Engineer: The surface this nanobody covers is a patch of strands and loops, bordered by helices, on a bacterial DNA-binding transcriptional regulator of the MarR family.

The target sequence is MHYKDCIMFQMAKAYQRVHAEFKSGAAELGLTPIQCLVLQAVFEEPGLSSGEIGQRLHIDSATLSGILERLIERGWVVKNTSAKDRRVLEIHPTEQAMEQKTALDGMVESLNEKVLASFRVEEKMLLRRMLEDLAQ

The starting binder is QVQLVESGGGLVRPGGSLRLSCAASGSLSGVIYLGWYRQAPGKQRELVARIFSVGRTDYADSVKGRFTISRDNAKNAVYLQMNSLKPEDTAVYYCNAYYATSTNTEYWGQGTQVTVSS

The two are predicted to dock like this:
Amino acid sequence: MHYKDCIMFQMAKAYQRVHAEFKSGAAELGLTPIQCLVLQAVFEEPGLSSGEIGQRLHIDSATLSGILERLIERGWVVKNTSAKDRRVLEIHPTEQAMEQKTALDGMVESLNEKVLASFRVEEKMLLRRMLEDLAQ
Amino acid sequence: QVQLVESGGGLVRPGGSLRLSCAASGSLSGVIYLGWYRQAPGKQRELVARIFSVGRTDYADSVKGRFTISRDNAKNAVYLQMNSLKPEDTAVYYCNAYYATSTNTEYWGQGTQVTVSS
Repeated sequence: MHYKDCIMFQMAKAYQRVHAEFKSGAAELGLTPIQCLVLQAVFEEPGLSSGEIGQRLHIDSATLSGILERLIERGWVVKNTSAKDRRVLEIHPTEQAMEQKTALDGMVESLNEKVLASFRVEEKMLLRRMLEDLAQ
Repeated sequence: QVQLVESGGGLVRPGGSLRLSCAASGSLSGVIYLGWYRQAPGKQRELVARIFSVGRTDYADSVKGRFTISRDNAKNAVYLQMNSLKPEDTAVYYCNAYYATSTNTEYWGQGTQVTVSS
């Protein structure tokens, strides 16, 4: 097997191209691609703990802690003592962040359309299913 | 800026029902969640139920299946339907609104008494 036929190589090339597009788009909001992903999780499920966010996104706790710290500094999220358990900190989107939710979601949607533009609908559906199966 | 006023408390026998209402004056724009807390004599205030602006709800374990929180955006109001009331539910019930600001801003009502006794 030629090394360019290895699935690991092909995935790495596809990821590099997709990530470059998202990096460009996210920068227009002053964000990195991973910061956008974390913010989307926080918008979808306000009040998750850091550990719960990490589980949802498959991000280790040390990496996520750094991401959340920068998002707090920039005013996108806050930590607050949990109403259910005072020993737990919950992550909430700020009002200012909520005002930008539509722009962030629109950017992500537009980039998905761009990177998948050469695929027909049935190919996109199959690709998403195959990626889910591989990541399982 | 936001004032919360509770109503609907009272005396009820075990097994009875009450519906608490909380009317908000002013805008709830930007609110993260609205909730009900309670405080029994000699105890700390505890969360009973909350409803997030995205529609999710959380309940204390002691009230799951018996209490229901709901919100009416047109009336700027939040409700707590309390069924199968027990003497342990006796407390002052407070309405609460939480905003995710840098200081985690909260607004509180003055409370309404609920007493469950035979």

Analyst: Numbering runs sequentially along each chain, with no antibody scheme. All structures and binding effects here are computed rather than measured, and may be mistaken. Each mutant is built on the incumbent, the best design so far, and compared with it.

Engineer: Predict the consequence of I32Y for target engagement.

Analyst: Probably much weaker engagement. Binder Ile32, in CDR1, rests against target His92 and Pro93. With tyrosine, no reliable binding arrangement emerges, perhaps because the long ring cannot fit where a compact branched side chain does.

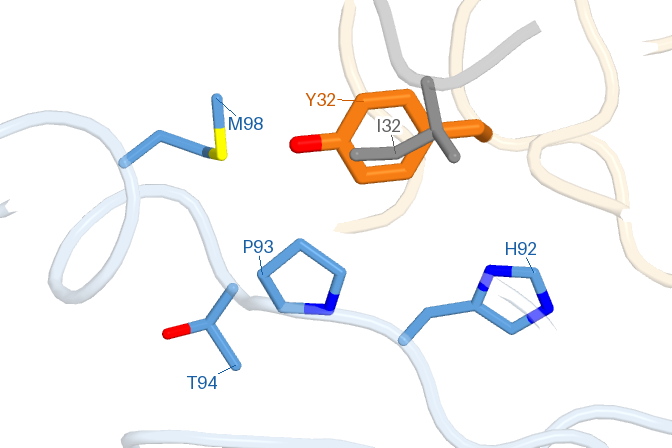
I32Y beside target His92, Pro93, Thr94 and Met98, with the old side chain gray, the new one orange and target residues blue. The close-ups each come from a single predicted structure, whose polar contacts are dashed; the discussion ignores those that don't recur across predictions.

Engineer: Were the binder to carry R50S+A100L, how would it fare?

Analyst: Likely far worse, with no dependable placement. Binder Arg50, in CDR2, forms a salt bridge with target Glu90 that serine cannot keep. Binder Ala100, in CDR3, grazes target Val78 and His92 through Glu95, where leucine might be crowded. Either change could be responsible.

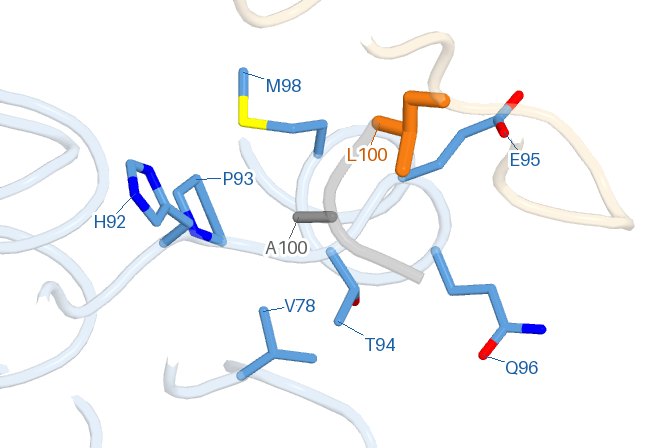
A100L, overlaid on the earlier pose, near target Val78, His92, Pro93 and Glu95.

Engineer: Does R50S+F52V outperform the incumbent?

Analyst: No, it is predicted to underperform badly, and its position on the target is uncertain. The salt bridging arginine goes again, while valine replaces the CDR2 ring that lies against target Pro46. Aromatic rings pair well with proline, so both losses may matter.

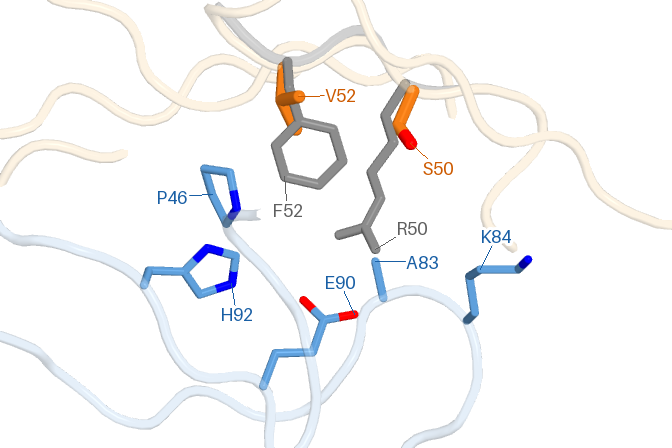
R50S+F52V, overlaid on the earlier pose, near target Pro46, Glu90 and His92.

Engineer: After N104Q, how well does it bind?

Analyst: Probably far less well. Binder Asn104, in CDR3, hydrogen bonds to the target's Lys79 backbone and to Asn80, against which it also nestles. Glutamine keeps the amide yet yields no convincing complex, suggesting that reach matters as well as chemistry.

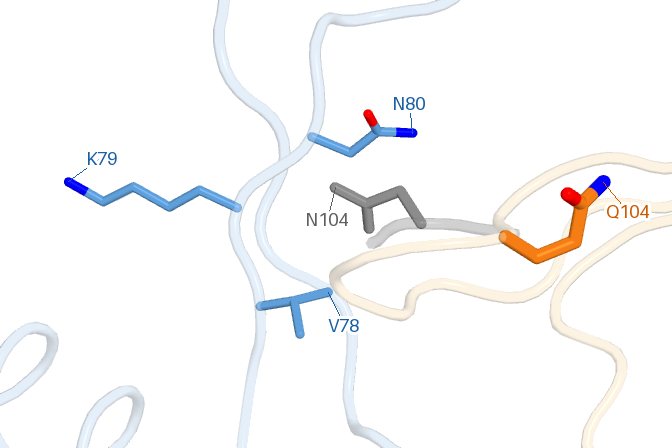
N104Q, overlaid on the earlier pose, beside target Val78, Lys79 and Asn80.

Engineer: What should F52L+N104A do to engagement?

Analyst: Probably weaken it greatly, leaving the docking unresolved. Leucine is hydrophobic but offers target Pro46 no flat face, and alanine has no side-chain group to bond with target Lys79 or Asn80. Their effects cannot be separated.

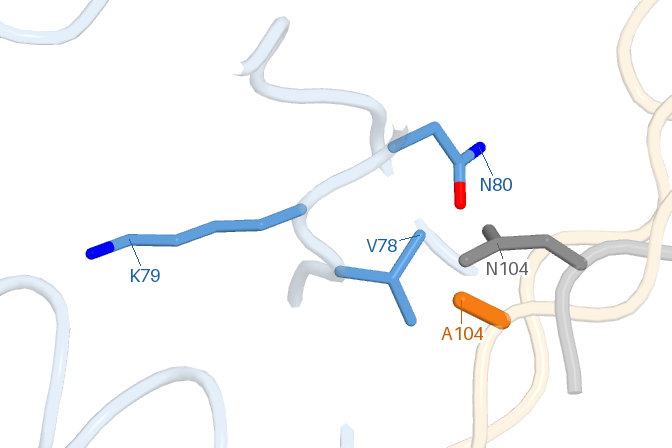
N104A beside target Val78, Lys79 and Asn80.

Engineer: How would a binder carrying S29N+Y98E fare?

Analyst: Likely much worse, with no trustworthy fit. Binder Ser29, in CDR1, only brushes target Glu95, whereas Tyr98, in CDR3, lies against target Asn80 and His92. Trading that ring for a charge seems the bigger disturbance, though neither change is isolated.

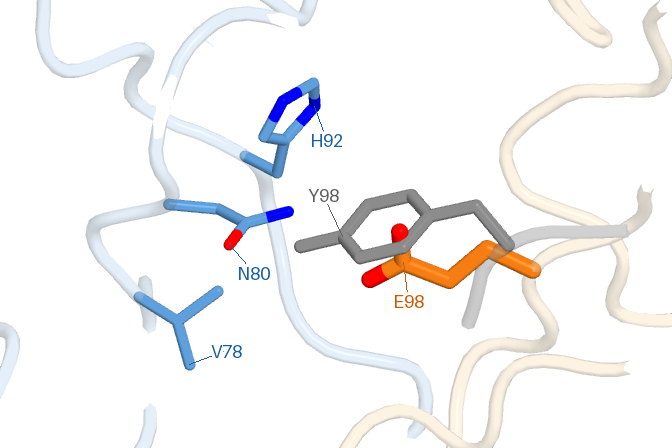
Y98E, overlaid on the earlier pose, near target Val78, Asn80 and His92.

Engineer: Does R56T+D58E beat the incumbent?

Analyst: No, it is expected to fall far behind, without a settled position. In CDR2, Arg56 hydrogen bonds to the target's Pro46 backbone and Asp58 leans on target Lys84. Threonine may be too short for that bond, and glutamate may push the acid out of place.

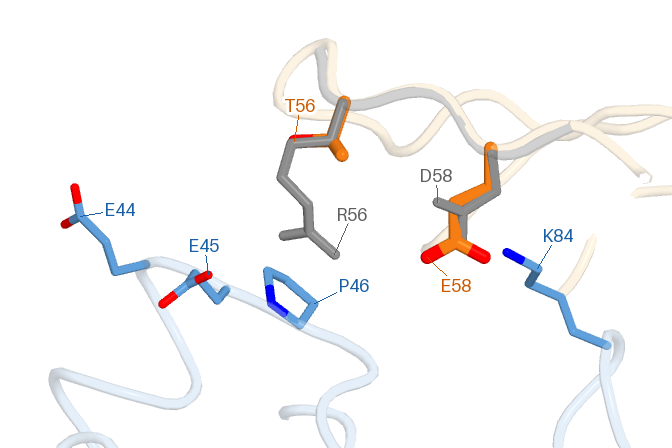
R56T+D58E, overlaid on the earlier pose, near target Glu44, Glu45, Pro46 and Lys84.

Engineer: How well does it bind after Y33I?

Analyst: Probably much less well. Binder Tyr33, in CDR1, contacts target His92, and with isoleucine the complex is poorly defined. The ring may suit the histidine or support neighbouring binder residues.

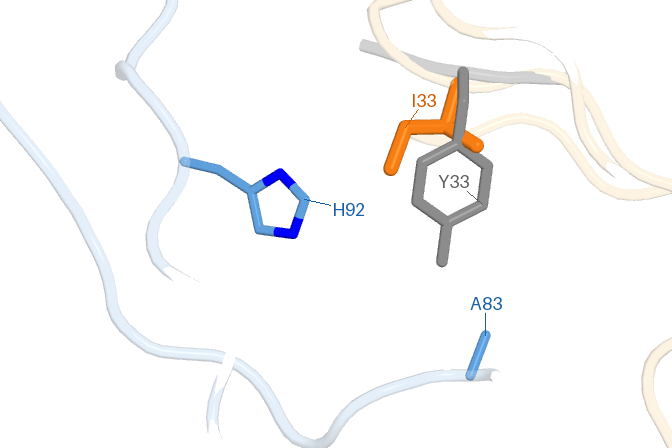
Y33I, overlaid on the earlier pose, near target Ala83 and His92.

Engineer: Predict the effect of F52D+Y98K.

Analyst: Probably far weaker engagement, with no credible docking. The rings covering target Pro46, Asn80 and His92 give way to charged groups, which are costly to bury. Either could account for the drop.

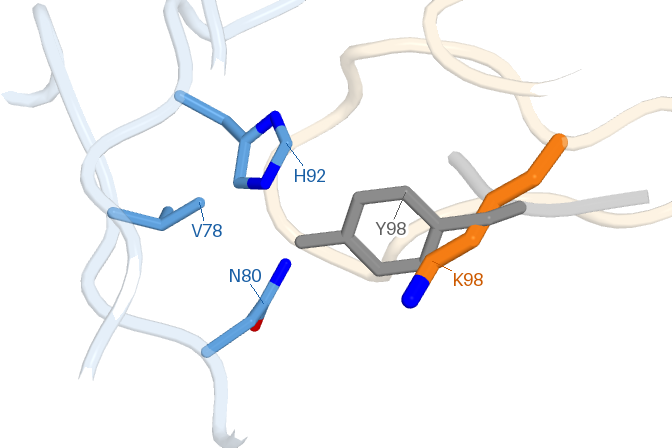
Y98K near target Val78, Asn80 and His92.

Engineer: Were it to carry A100Q+N104T, how would it compare?

Analyst: Likely far worse, and its placement is unclear. Glutamine adds bulk where alanine skims the target around His92 and Pro93. Threonine removes the amide that bonds to target Lys79 and Asn80. Both are plausible causes.

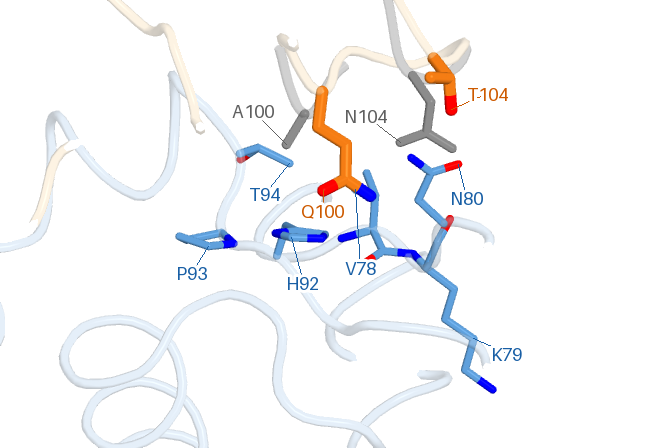
A100Q+N104T, overlaid on the earlier pose, near target Lys79, Asn80, His92 and Pro93.

Engineer: Does T101E outperform the incumbent?

Analyst: No, it is predicted to do far worse, with no stable arrangement identified. Binder Thr101, in CDR3, merely grazes target Val78, so lost contact explains little. Repulsion from target Glu95 is one possibility.

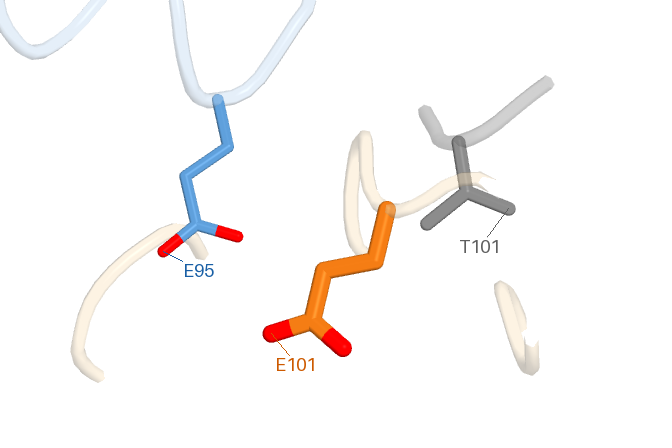
T101E with target Glu95.

Engineer: After F52L+R56Q, how well does it bind?

Analyst: Probably much less well, and the model cannot place it reliably. Both changes affect the hold on target Pro46, removing the ring against it and neutralizing the residue bonded to its backbone. Neither can be singled out.

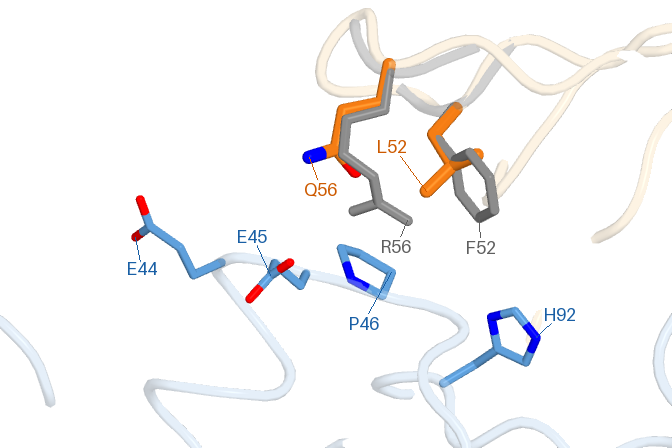
F52L+R56Q, overlaid on the earlier pose, near target Glu44, Glu45, Pro46 and His92.

Engineer: What does R56K do to engagement?

Analyst: Probably strengthens it, so this mutant becomes the incumbent. Lysine keeps the hydrogen bond to the target's Pro46 backbone, and binder Phe52 gains contact with target His92. The slimmer side chain may let CDR2 settle better while keeping a positive charge near target Glu44 and Glu45.

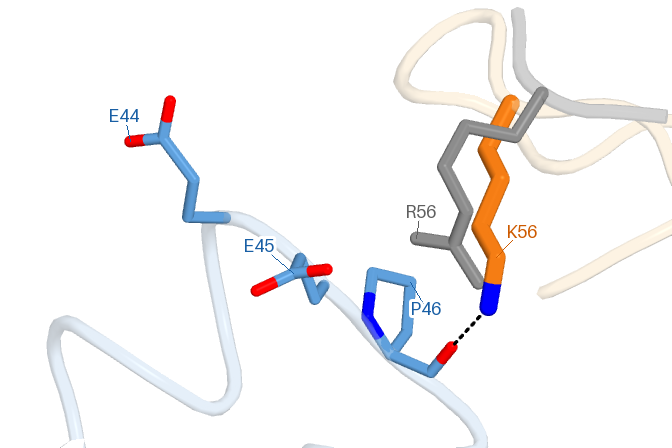
R56K beside target Glu44, Glu45 and Pro46.

Engineer: Were the binder also to carry G30T+S53Y, how would it fare?

Analyst: Likely far better, and both changes join R56K in the incumbent. Binder Gly30, in CDR1, hardly reaches target Glu95, but threonine hydrogen bonds to it and presses against both it and target Met98. Binder Ser53, in CDR2, only skims Met98, but tyrosine lies against target Pro46, Pro93 and Met98 and hydrogen bonds to the target's Phe43 backbone.

Elsewhere, binder Ile32 gains target Met98, and binder Ala100 forms a backbone-to-backbone hydrogen bond with target Glu95. Binder Tyr33 and Phe52 ease away from target His92, and binder Lys56 loses its hydrogen bond. Covering this hydrophobic patch with polar bonds at its edges apparently outweighs those losses, though the credit cannot be divided between the changes.

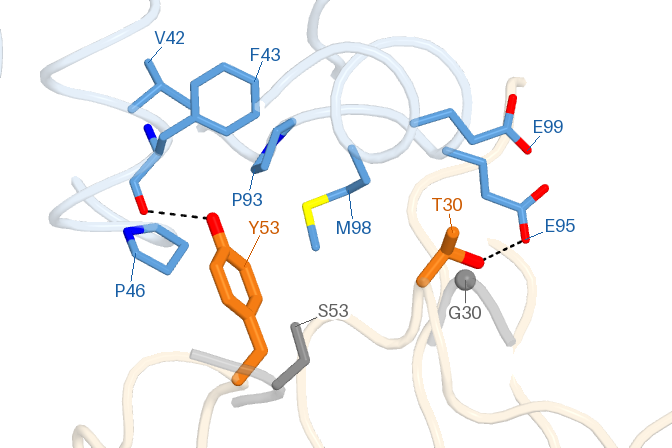
G30T+S53Y near target Phe43, Pro46, Pro93, Glu95 and Met98.

Engineer: Does Y33F+V54A outperform that incumbent?

Analyst: No, it is predicted to underperform, and is not kept. Binder Tyr33 now only brushes target Ala83 and His92, and phenylalanine makes no lasting contact. In CDR2, Ala54 still meets target Pro46, as valine does. Binder Lys56 regains its bond to the Pro46 backbone, but binder Ala100 loses its bond to target Glu95. Removing the hydroxyl or trimming the valine may shift the binder subtly.

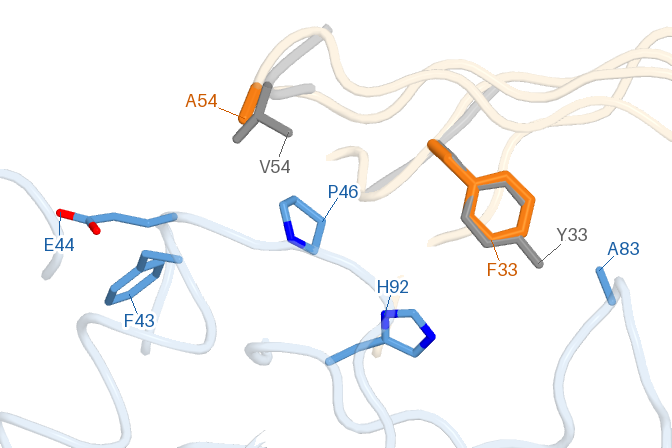
Y33F+V54A near target Phe43, Pro46, Ala83 and His92.

Engineer: After D58E+N104T, how well does it bind?

Analyst: Probably far less well. Binder Glu58 scarcely meets target Lys84, which aspartate rests against. Binder Thr104 hydrogen bonds to target Asn80, but loses asparagine's close fit there and its bond to the target's Lys79 backbone. Binder Tyr98 also loses Asn80. Keeping charge and polarity apparently does not make up for altered shape.

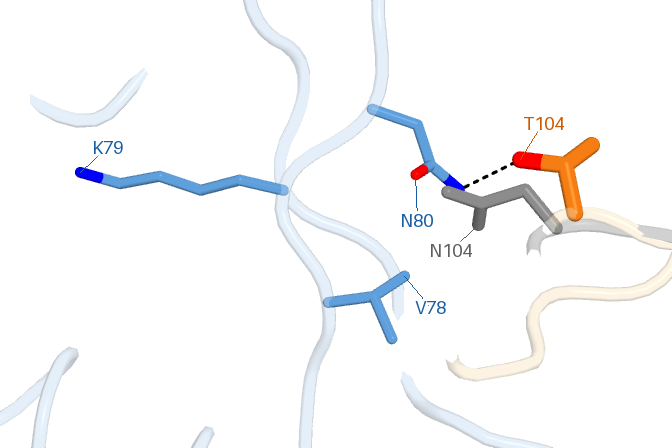
N104T beside target Val78, Lys79 and Asn80.

Engineer: Predict the consequence of Y53D.

Analyst: Probably much weaker engagement, with no well-defined complex. Aspartate would put a charge against target Pro46, Pro93 and Met98, and is presumably too short to reach the target's Phe43 backbone. This fits an important role for the tyrosine, although the earlier serine is tolerated, so the charge itself may do harm.

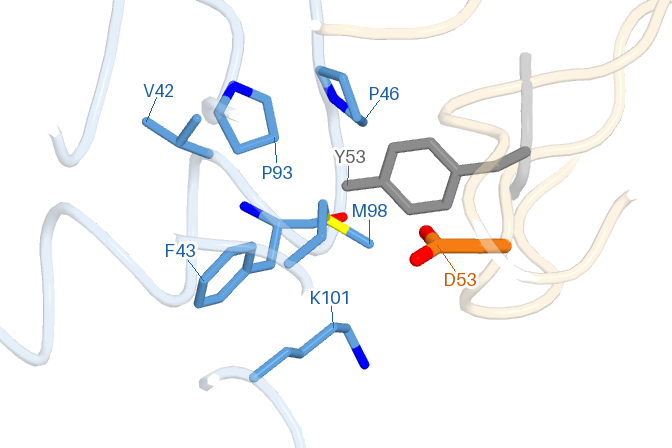
Y53D near target Phe43, Pro46, Pro93 and Met98.

Engineer: Which design is best overall?

Analyst: The one carrying G30T+S53Y+R56K, predicted to bind far better than the start, with a confidently modelled interface.

Its sequence is QVQLVESGGGLVRPGGSLRLSCAASGSLSTVIYLGWYRQAPGKQRELVARIFYVGKTDYADSVKGRFTISRDNAKNAVYLQMNSLKPEDTAVYYCNAYYATSTNTEYWGQGTQVTVSS

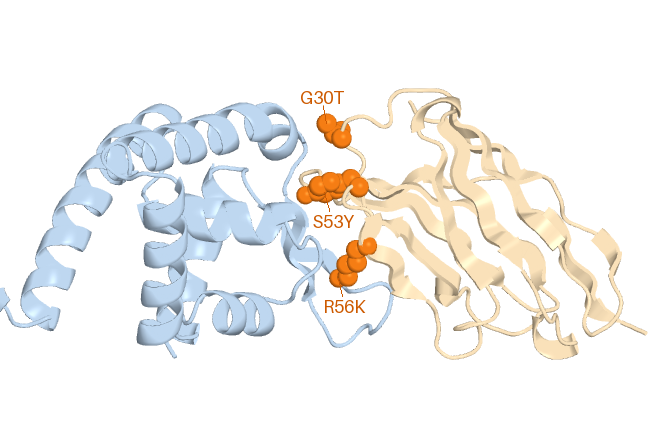
The final complex, with the target pale blue, the binder pale orange and side chains that differ from the start as orange spheres.

Engineer: What does this target want from a binder?

Analyst: The predictions favor hydrophobic cover over target Pro46, Pro93 and Met98, supplied by aromatic Phe52 and Tyr53 and compact Ile32 and Val54, with binder Tyr98 against target Asn80 and His92. Around these they favor precisely sized polar groups: binder Thr30 for target Glu95, Arg50 for Glu90, Asp58 for Lys84, and Asn104 for the Lys79 backbone and Asn80. The binder does well with lysine at 56, tyrosine at 33 and a small Ala100 whose backbone meets target Glu95.

The predictions disfavor a bulky ring at binder position 32, isoleucine at 33, acids at 53 or 101, and a longer amide at 104. Removing Arg50, replacing the rings at 52 or 98, and enlarging 58 or 100 also look risky, though that evidence comes only from paired changes.